Client: How does an antibody grip strands and loops that mix charged, polar and greasy side chains? My target is a POTRA domain of outer membrane protein assembly factor BamA from Neisseria meningitidis serogroup B.

Target: IYVNEIHITGNNKTRDEVVRRELRQMESAPYDTSKLQRSKERVELLGYFDNVQFDAVPLAGTPDKVDLNMSLTER

Starting Fv, numbered sequentially along each chain: VH: QVQLLESGGGLVQPGRSLRLSCAASGFTFSDYAMHWVRQPPGKGLEWVSGSSGSGSRTVYADSVKGRFTISRDSAKNSLHLQMNSLRVEDTALYYCAKFLLKNPNSLGGGFTFDIWGQGTMVTVSS VL: AIRMTQSPSSLSASVGDRVTITCRASQSIYEFLNWYQQKPGKAPNLLIYAAFKLQSGVPSRFSGSGSGTDFTLTISSLQPEDFATYYCQQYLDLPPTFGGGTKVEIK

This is the structural model for those sequences.
């Protein structure tokens, strides 16, 4: 399974770039749970968020690809 | 509070039409895909149709394709299902359902329904 | 379309029992499976998504497991409010499809 796009939501105060530069799971790359967990941990360490969550969403018509929805709750 | 409220069901003869409505409140309507799911009396659940947040993409179950049309009215925060050429097998309780995740890019292909309405009953009988 | 088969179709259980419901897909759906609870006269309620993730507000006695083709919903200690019909539903591919349901009744 490949990651298509990573969508970040809930970061109204924090710029996307601040969150994206911490990610170790990459777009257009194989889905890798250890990199995903590391990405979650790195974003948590920024200290700006009460909750950091990833959800995989299958793409209709392309069952070997997913989008990742990263949901953030700011402090 | 997030709520969905369906209306427009009723008793109709085969071959006739009905239009269902679903009033949405408590969330940003255009951010979420919306769906119709039906349940014949005493039976299981069957997905009917879905619409992306913008309404730009619509999908249908094969059993209703060409007869049913899903649409959204962003001014009224409502989802609609125009049902033409109704058949006895379309008899069911019709639920409006909201996709779990905010997905700004498209329908997203996601079919996880976190909020459901109470349903509106459609009976097709001679 | 991906066929979903639930078993059993019904079961009787007592308050406090451990209940296990199974769901089988006709092909691999990876982890893309939901569980819903439906009480008589009510709309379905999302319990679990992504095979094991508990929806907000759902009691911790509910858990899900499995991947690929075989999935399980477990209720660790059945409560009076858990008597309902449970549905699995795959969301890997269009059309999304539901299992036939498992009715959990009071013994």

Consultant: It must bury greasy surface while satisfying polar groups that lose their water. All structures and binding changes here are computed, not measured.

Client: What about light-chain arginine in place of Tyr49 and alanine in place of Pro96?

Consultant: Predicted affinity is higher, making this the incumbent, the design we build on. Light-chain framework position 49 trades a hydrogen bond to target Gln53 for a salt bridge to Asp55. Charge pairing probably helps, though the alanine, without steady target contact, could contribute indirectly.

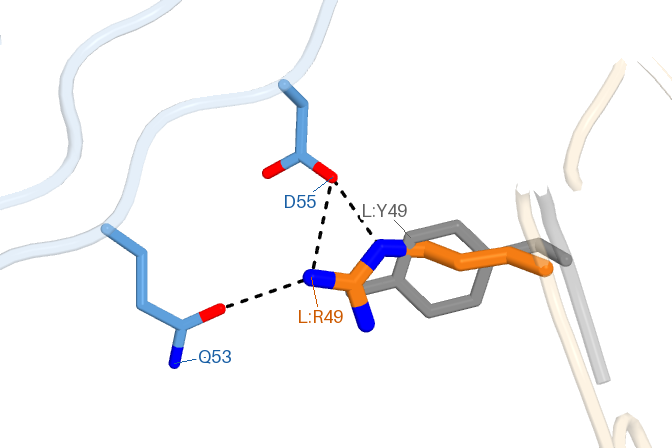
Light-chain arginine (orange) in place of Tyr49 (gray), with target Gln53 and Asp55 (blue). In every panel, a dashed line is a polar contact in that particular model; only those that persist from model to model count as bonds in the text.

Client: And heavy-chain asparagine in place of Asp31 and phenylalanine in place of Leu101, with light-chain arginine in place of Tyr30?

Consultant: Predicted binding is improved, and all three stay. The phenylalanine retains leucine's contacts with target Asp55 and Asn69 and adds Val57, plausibly because its ring covers more surface. The arginine exchanges contact with target Ile1 for a hydrogen bond to Pro63's backbone; the asparagine has no steady partner.

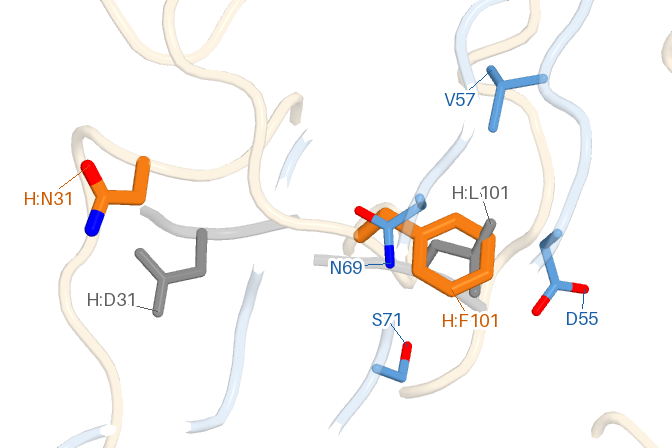
Heavy-chain Phe101 and Asn31 mutations, with target Asp55, Val57 and Asn69.

Client: Heavy-chain alanine in place of Phe99, glutamine in place of Asn103 and asparagine in place of Pro104?

Consultant: These are predicted to stabilize the complex and carry forward. Heavy-chain position 103 leaves target His7 to graze Val57, Pro58 and Leu59, while heavy-chain Lys102 picks up His7. The other new residues make no steady contact, so the gain may reflect a rearranged CDR-H3 loop.

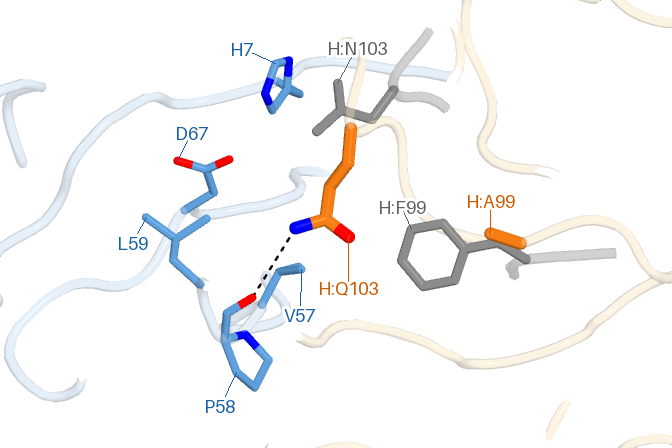
Heavy-chain Gln103 and Ala99 mutations, with target His7, Val57, Pro58 and Leu59.

Client: Heavy-chain asparagine in place of Ser106, with light-chain arginine in place of Lys53 and tyrosine in place of Asp93?

Consultant: Predicted affinity is lower, so the incumbent stays. The arginine preserves lysine's bonds to target Phe54 and Asp55, and the tyrosine reaches Pro63. The cost may lie elsewhere: heavy-chain Lys102 loses target His7 and Thr9.

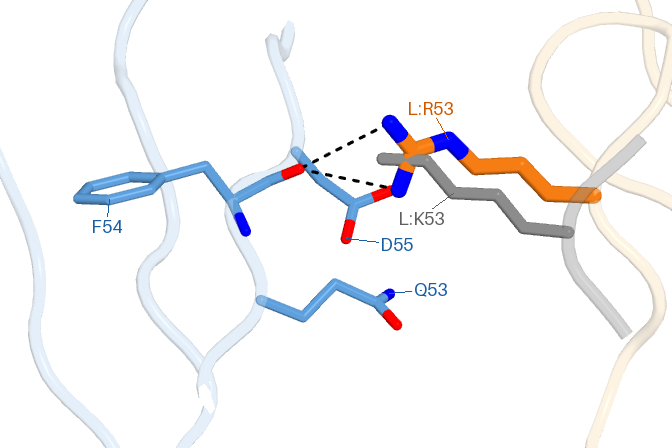
Light-chain Arg53 mutation, with target Gln53, Phe54 and Asp55.

Client: Heavy-chain glycine in place of Ser106 and glutamate in place of Gly110, plus light-chain leucine in place of Tyr91?

Consultant: Predicted binding is greatly reduced, and the mutant cannot be placed reliably. Removing the tyrosine's ring from target Pro58, or bringing a charge near greasy Val57, might be responsible.

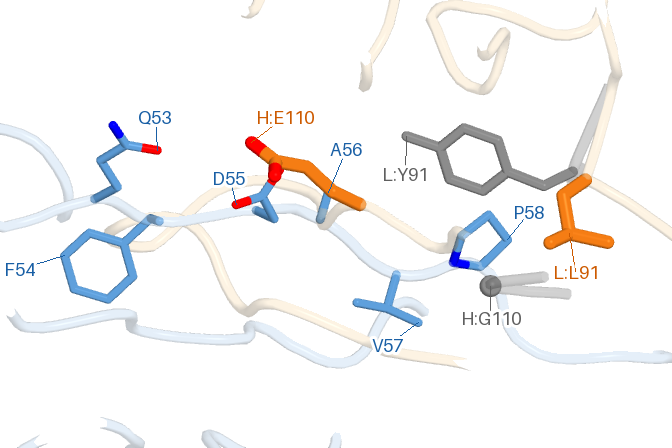
Light-chain Leu91 and heavy-chain Glu110 mutations overlaid on the incumbent's pose, with target Val57 and Pro58.

Client: Light-chain tyrosine in place of Phe32 and leucine in place of Tyr91?

Consultant: The pair is predicted to be very damaging. Both still meet target Pro58, but light-chain position 32 loses target Ala56, and light-chain Arg49 loses contacts with target Gln53 and Asp55. Proline stacks well against aromatic rings, and the original pair may fit it more closely.

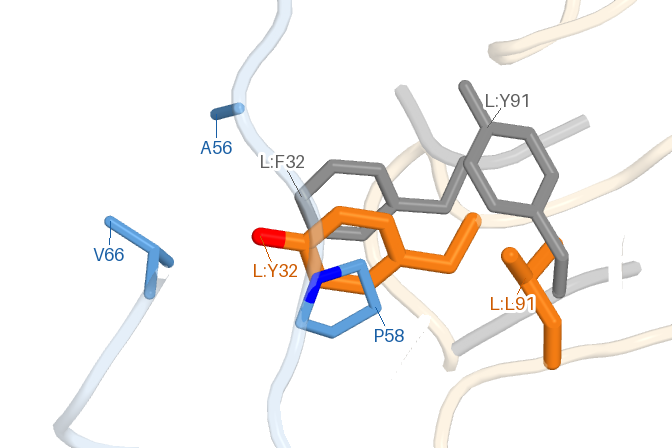
Light-chain Tyr32 and Leu91 mutations, with target Ala56 and Pro58.

Client: Heavy-chain proline in place of Gly109, with light-chain leucine in place of Arg49?

Consultant: That is predicted to destabilize the complex. Leucine cannot reproduce arginine's hydrogen bond to target Gln53 or salt bridge to Asp55. Proline loses glycine's faint contact with target Pro58 and Ala60, and the binder shifts. Either mutation could matter.

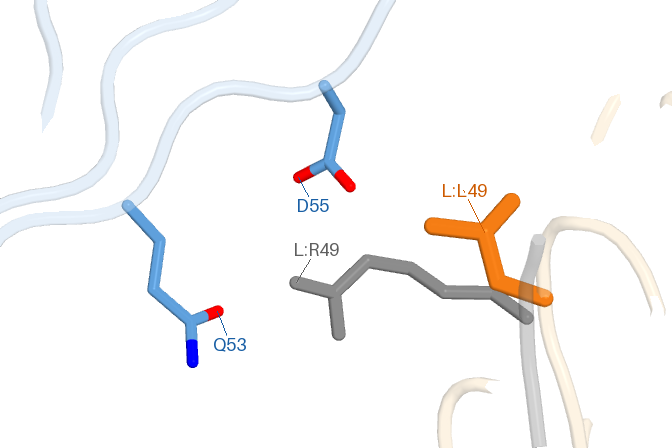
Light-chain Leu49 mutation, with target Gln53 and Asp55.

Client: Light-chain glycine in place of Leu92 and glutamine in place of Asp93?

Consultant: Predicted affinity is much lower. The original residues only brush target Pro58 and Ala60, so the contacts don't explain it. Glycine might loosen CDR-L3.

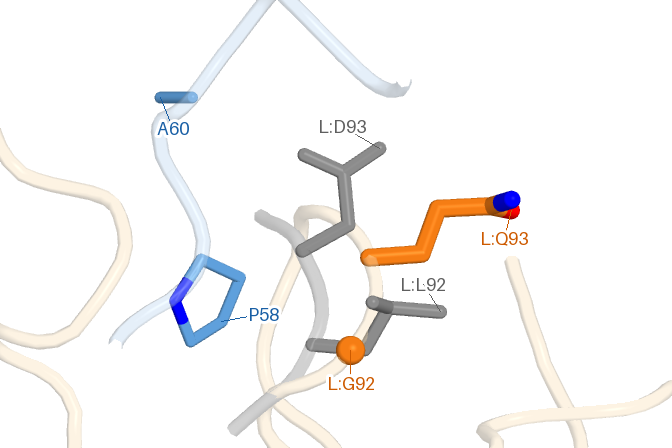
Light-chain Gly92 and Gln93 mutations, with target Pro58 and Ala60.

Client: Heavy-chain serine in place of Tyr32, glutamate in place of Arg57 and leucine in place of Gly110?

Consultant: This mutant is predicted to be advantageous and becomes the incumbent. Of the three, only the leucine even grazes the target, at Val57. The benefit seems indirect: heavy-chain Lys102 gains a backbone hydrogen bond to target Asn69, while heavy-chain Gln103 settles against target Leu59 and hydrogen-bonds to Asp67.

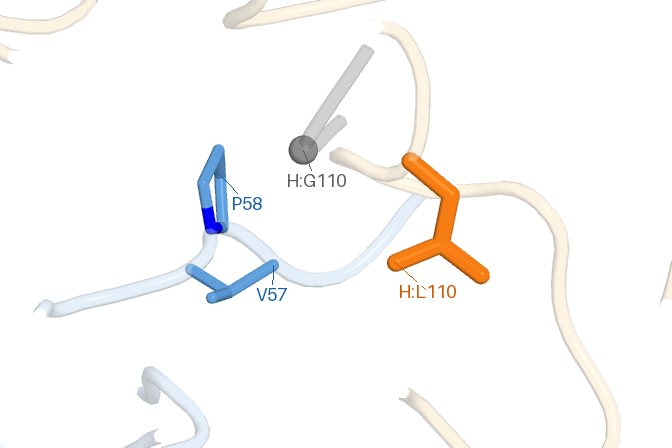
Heavy-chain Leu110 mutation, with target Val57 and Pro58.

Client: Heavy-chain leucine in place of Phe101, serine in place of Lys102 and asparagine in place of Gln103?

Consultant: Predicted binding is sharply reduced. These positions lose target His7, Asp55, Val57, Pro58, Leu59 and Asp67, suggesting that smaller side chains cannot span the strands.

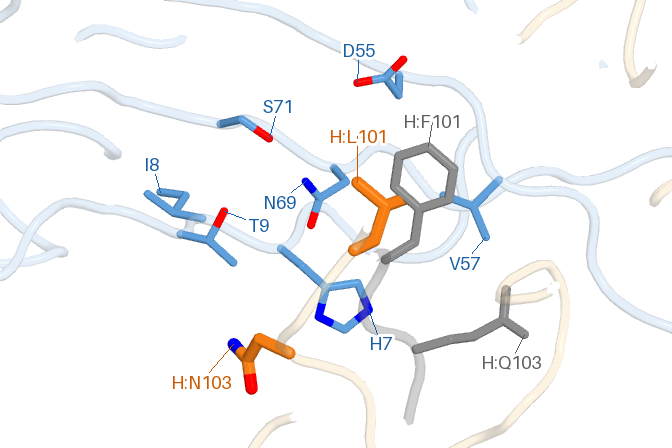
Heavy-chain Leu101 and Asn103 mutations, with target Thr9, Asp55, Val57 and Asn69.

Client: Heavy-chain arginine in place of Leu110, with light-chain leucine in place of Tyr91?

Consultant: Predicted affinity is far lower. The arginine gains a salt bridge to target Asp67 and a hydrogen bond to His7, but heavy-chain Lys102 and Gln103 lose hydrogen bonds to target Asn69 and Pro58. It may displace its neighbours, although light-chain Leu91, still touching Pro58, is again a suspect.

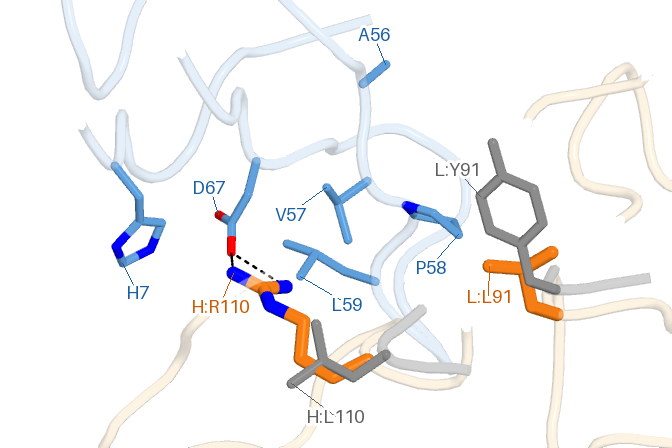
Heavy-chain Arg110 and light-chain Leu91 mutations, with target His7, Pro58 and Asp67.

Client: Heavy-chain leucine in place of Phe101, proline in place of Lys102 and aspartate in place of Gln103?

Consultant: They are predicted to destabilize the complex severely, leaving no trustworthy binding geometry. Proline may distort the backbone that bonds to target Asn69, and aspartate may repel target Asp67.

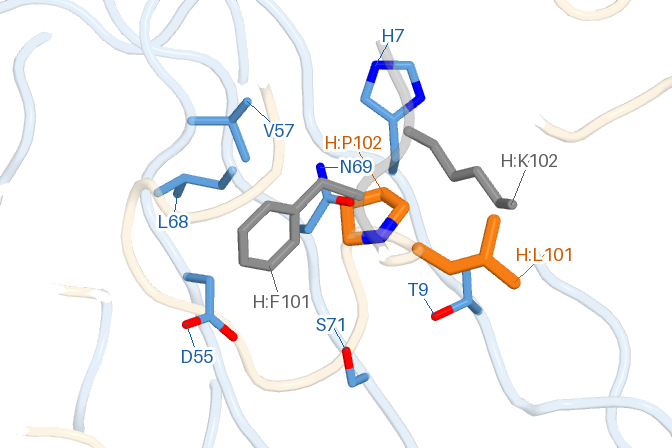
Heavy-chain Pro102 and Leu101 mutations overlaid on the incumbent's pose, with target His7, Thr9 and Asn69.

Client: Heavy-chain glutamine in place of Asn104, with light-chain aspartate in place of Arg49 and isoleucine in place of Lys53?

Consultant: Predicted binding is greatly reduced, with placement uncertain. Target Asp55 would lose both salt-bridge partners and face another acid. Lengthening heavy-chain Asn104 could also disturb its hydrogen bond to target Glu5.

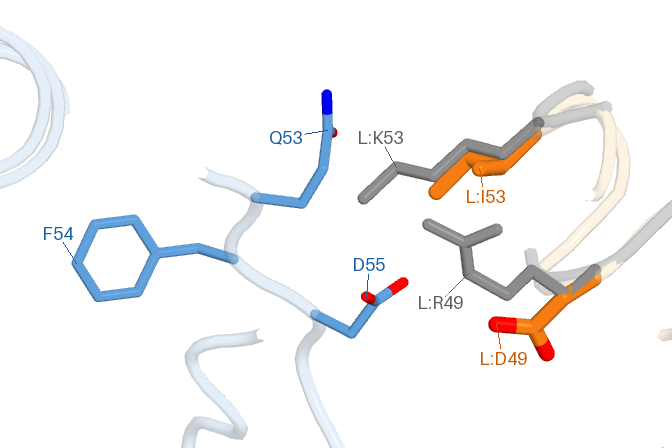
Light-chain Ile53 and Asp49 mutations overlaid on the incumbent's pose, with target Phe54 and Asp55.

Client: Heavy-chain arginine in place of Lys102 and tryptophan in place of Leu110, plus light-chain alanine in place of Phe32?

Consultant: This is predicted to be highly damaging, and no dependable arrangement emerges. Alanine removes the ring covering target Ala56 and Pro58, while the larger residues may crowd CDR-H3.

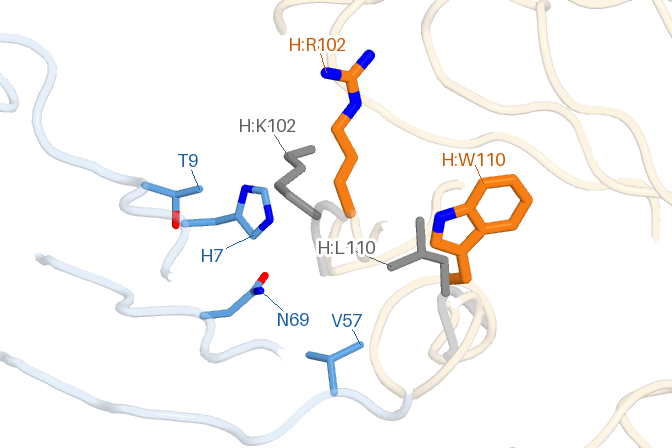
Heavy-chain Arg102 and Trp110 mutations overlaid on the incumbent's pose, with target His7, Thr9 and Val57.

Client: Heavy-chain leucine in place of Phe101, phenylalanine in place of Lys102 and glycine in place of Asn104?

Consultant: Predicted affinity is lower. The binder docks differently, with the new phenylalanine against target Thr33, Leu36 and Phe54, and the glycine's backbone bonding to Phe54 and Asp55. These apparently fail to compensate for leaving target Glu5, His7, Thr9 and Asn69.

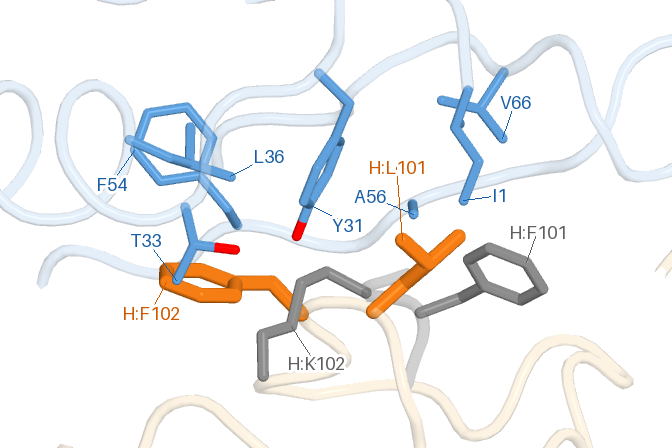
Heavy-chain Phe102 and Leu101 mutations, with the incumbent overlaid on the new pose beside target Tyr31, Leu36 and Phe54.

Client: Heavy-chain lysine in place of Phe101 and threonine in place of Asn104?

Consultant: Predicted binding is much reduced, without a reliable structure. Lysine probably replaces the ring poorly against target Val57, and threonine may not reach target Glu5.

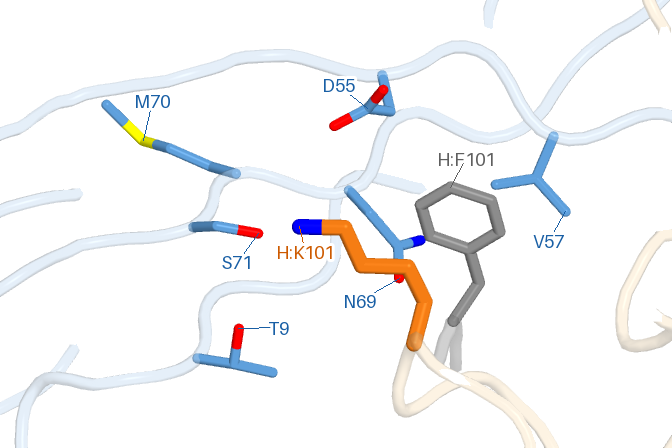
Heavy-chain Lys101 mutation overlaid on the incumbent's pose, with target Asp55, Val57 and Asn69.

Client: Heavy-chain leucine in place of Phe101, aspartate in place of Gln103 and tyrosine in place of Gly109?

Consultant: Together they are predicted to destabilize the complex strongly. The leucine misses target Val57, the aspartate loses glutamine's hydrogen bonds to target Pro58 and Asp67, and the tyrosine forfeits glycine's backbone bond to Pro58. Repulsion and bulk may both contribute.

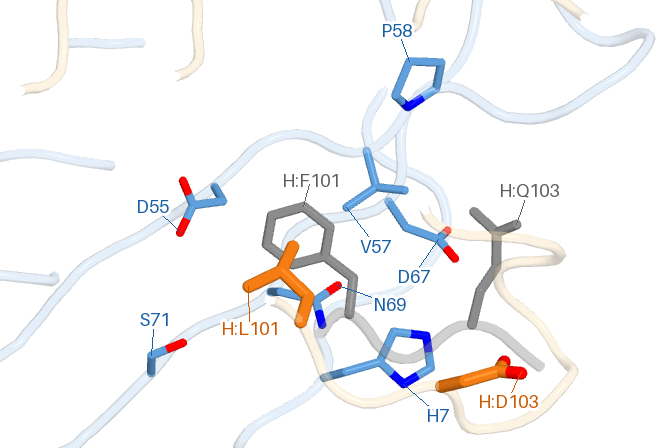
Heavy-chain Leu101 and Asp103 mutations, with target Val57, Pro58 and Asp67.

Client: Light-chain tyrosine in place of Arg49 and leucine in place of Lys53?

Consultant: Predicted affinity is far lower, and the docking is uncertain. Neither replacement can form a salt bridge with target Asp55, again suggesting that positive charge matters here.

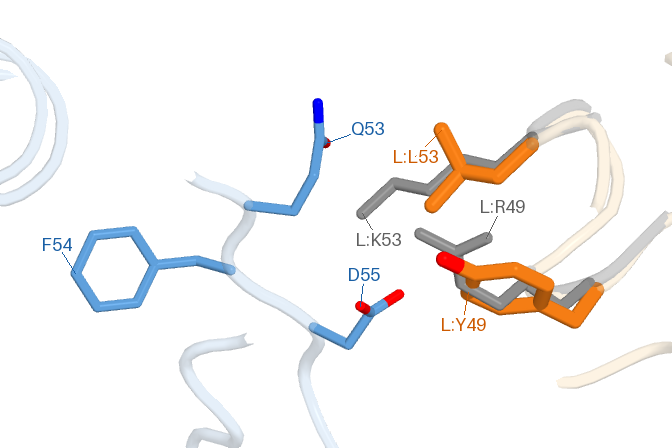
Light-chain Leu53 and Tyr49 mutations overlaid on the incumbent's pose, with target Phe54 and Asp55.

Client: Which design is best overall?

Consultant: The incumbent that acquires heavy-chain Ser32, Glu57 and Leu110, with predicted affinity far above the start: VH: QVQLLESGGGLVQPGRSLRLSCAASGFTFSNSAMHWVRQPPGKGLEWVSGSSGSGSETVYADSVKGRFTISRDSAKNSLHLQMNSLRVEDTALYYCAKALFKQNNSLGGLFTFDIWGQGTMVTVSS VL: AIRMTQSPSSLSASVGDRVTITCRASQSIREFLNWYQQKPGKAPNLLIRAAFKLQSGVPSRFSGSGSGTDFTLTISSLQPEDFATYYCQQYLDLPATFGGGTKVEIK

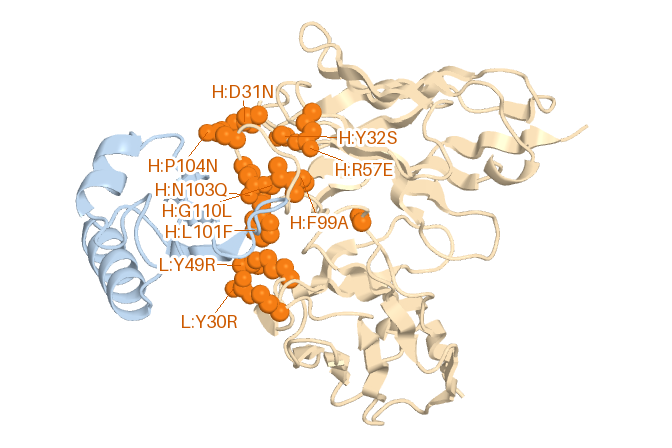
The final complex, with target pale blue, binder pale orange and mutated side chains as orange spheres.

Client: What does this target want?

Consultant: The predictions favor positive light-chain Arg49 and Lys53 beside target Asp55, and aromatic light-chain Phe32 and Tyr91, with Leu92, around target Pro58. They favor heavy-chain Phe101's ring on target Val57, long heavy-chain Lys102 across target His7 and Thr9, and the amides of heavy-chain Gln103 and Asn104 bonding to target Asp67 and Glu5. Small heavy-chain Gly109 brings its backbone to target Pro58.

Because the mutations come in groups, individual roles remain inferences. The predictions argue against acids facing the target's aspartates, removing those rings, shortening the CDR-H3 contact residues, and adding a salt bridge at the expense of neighbouring hydrogen bonds.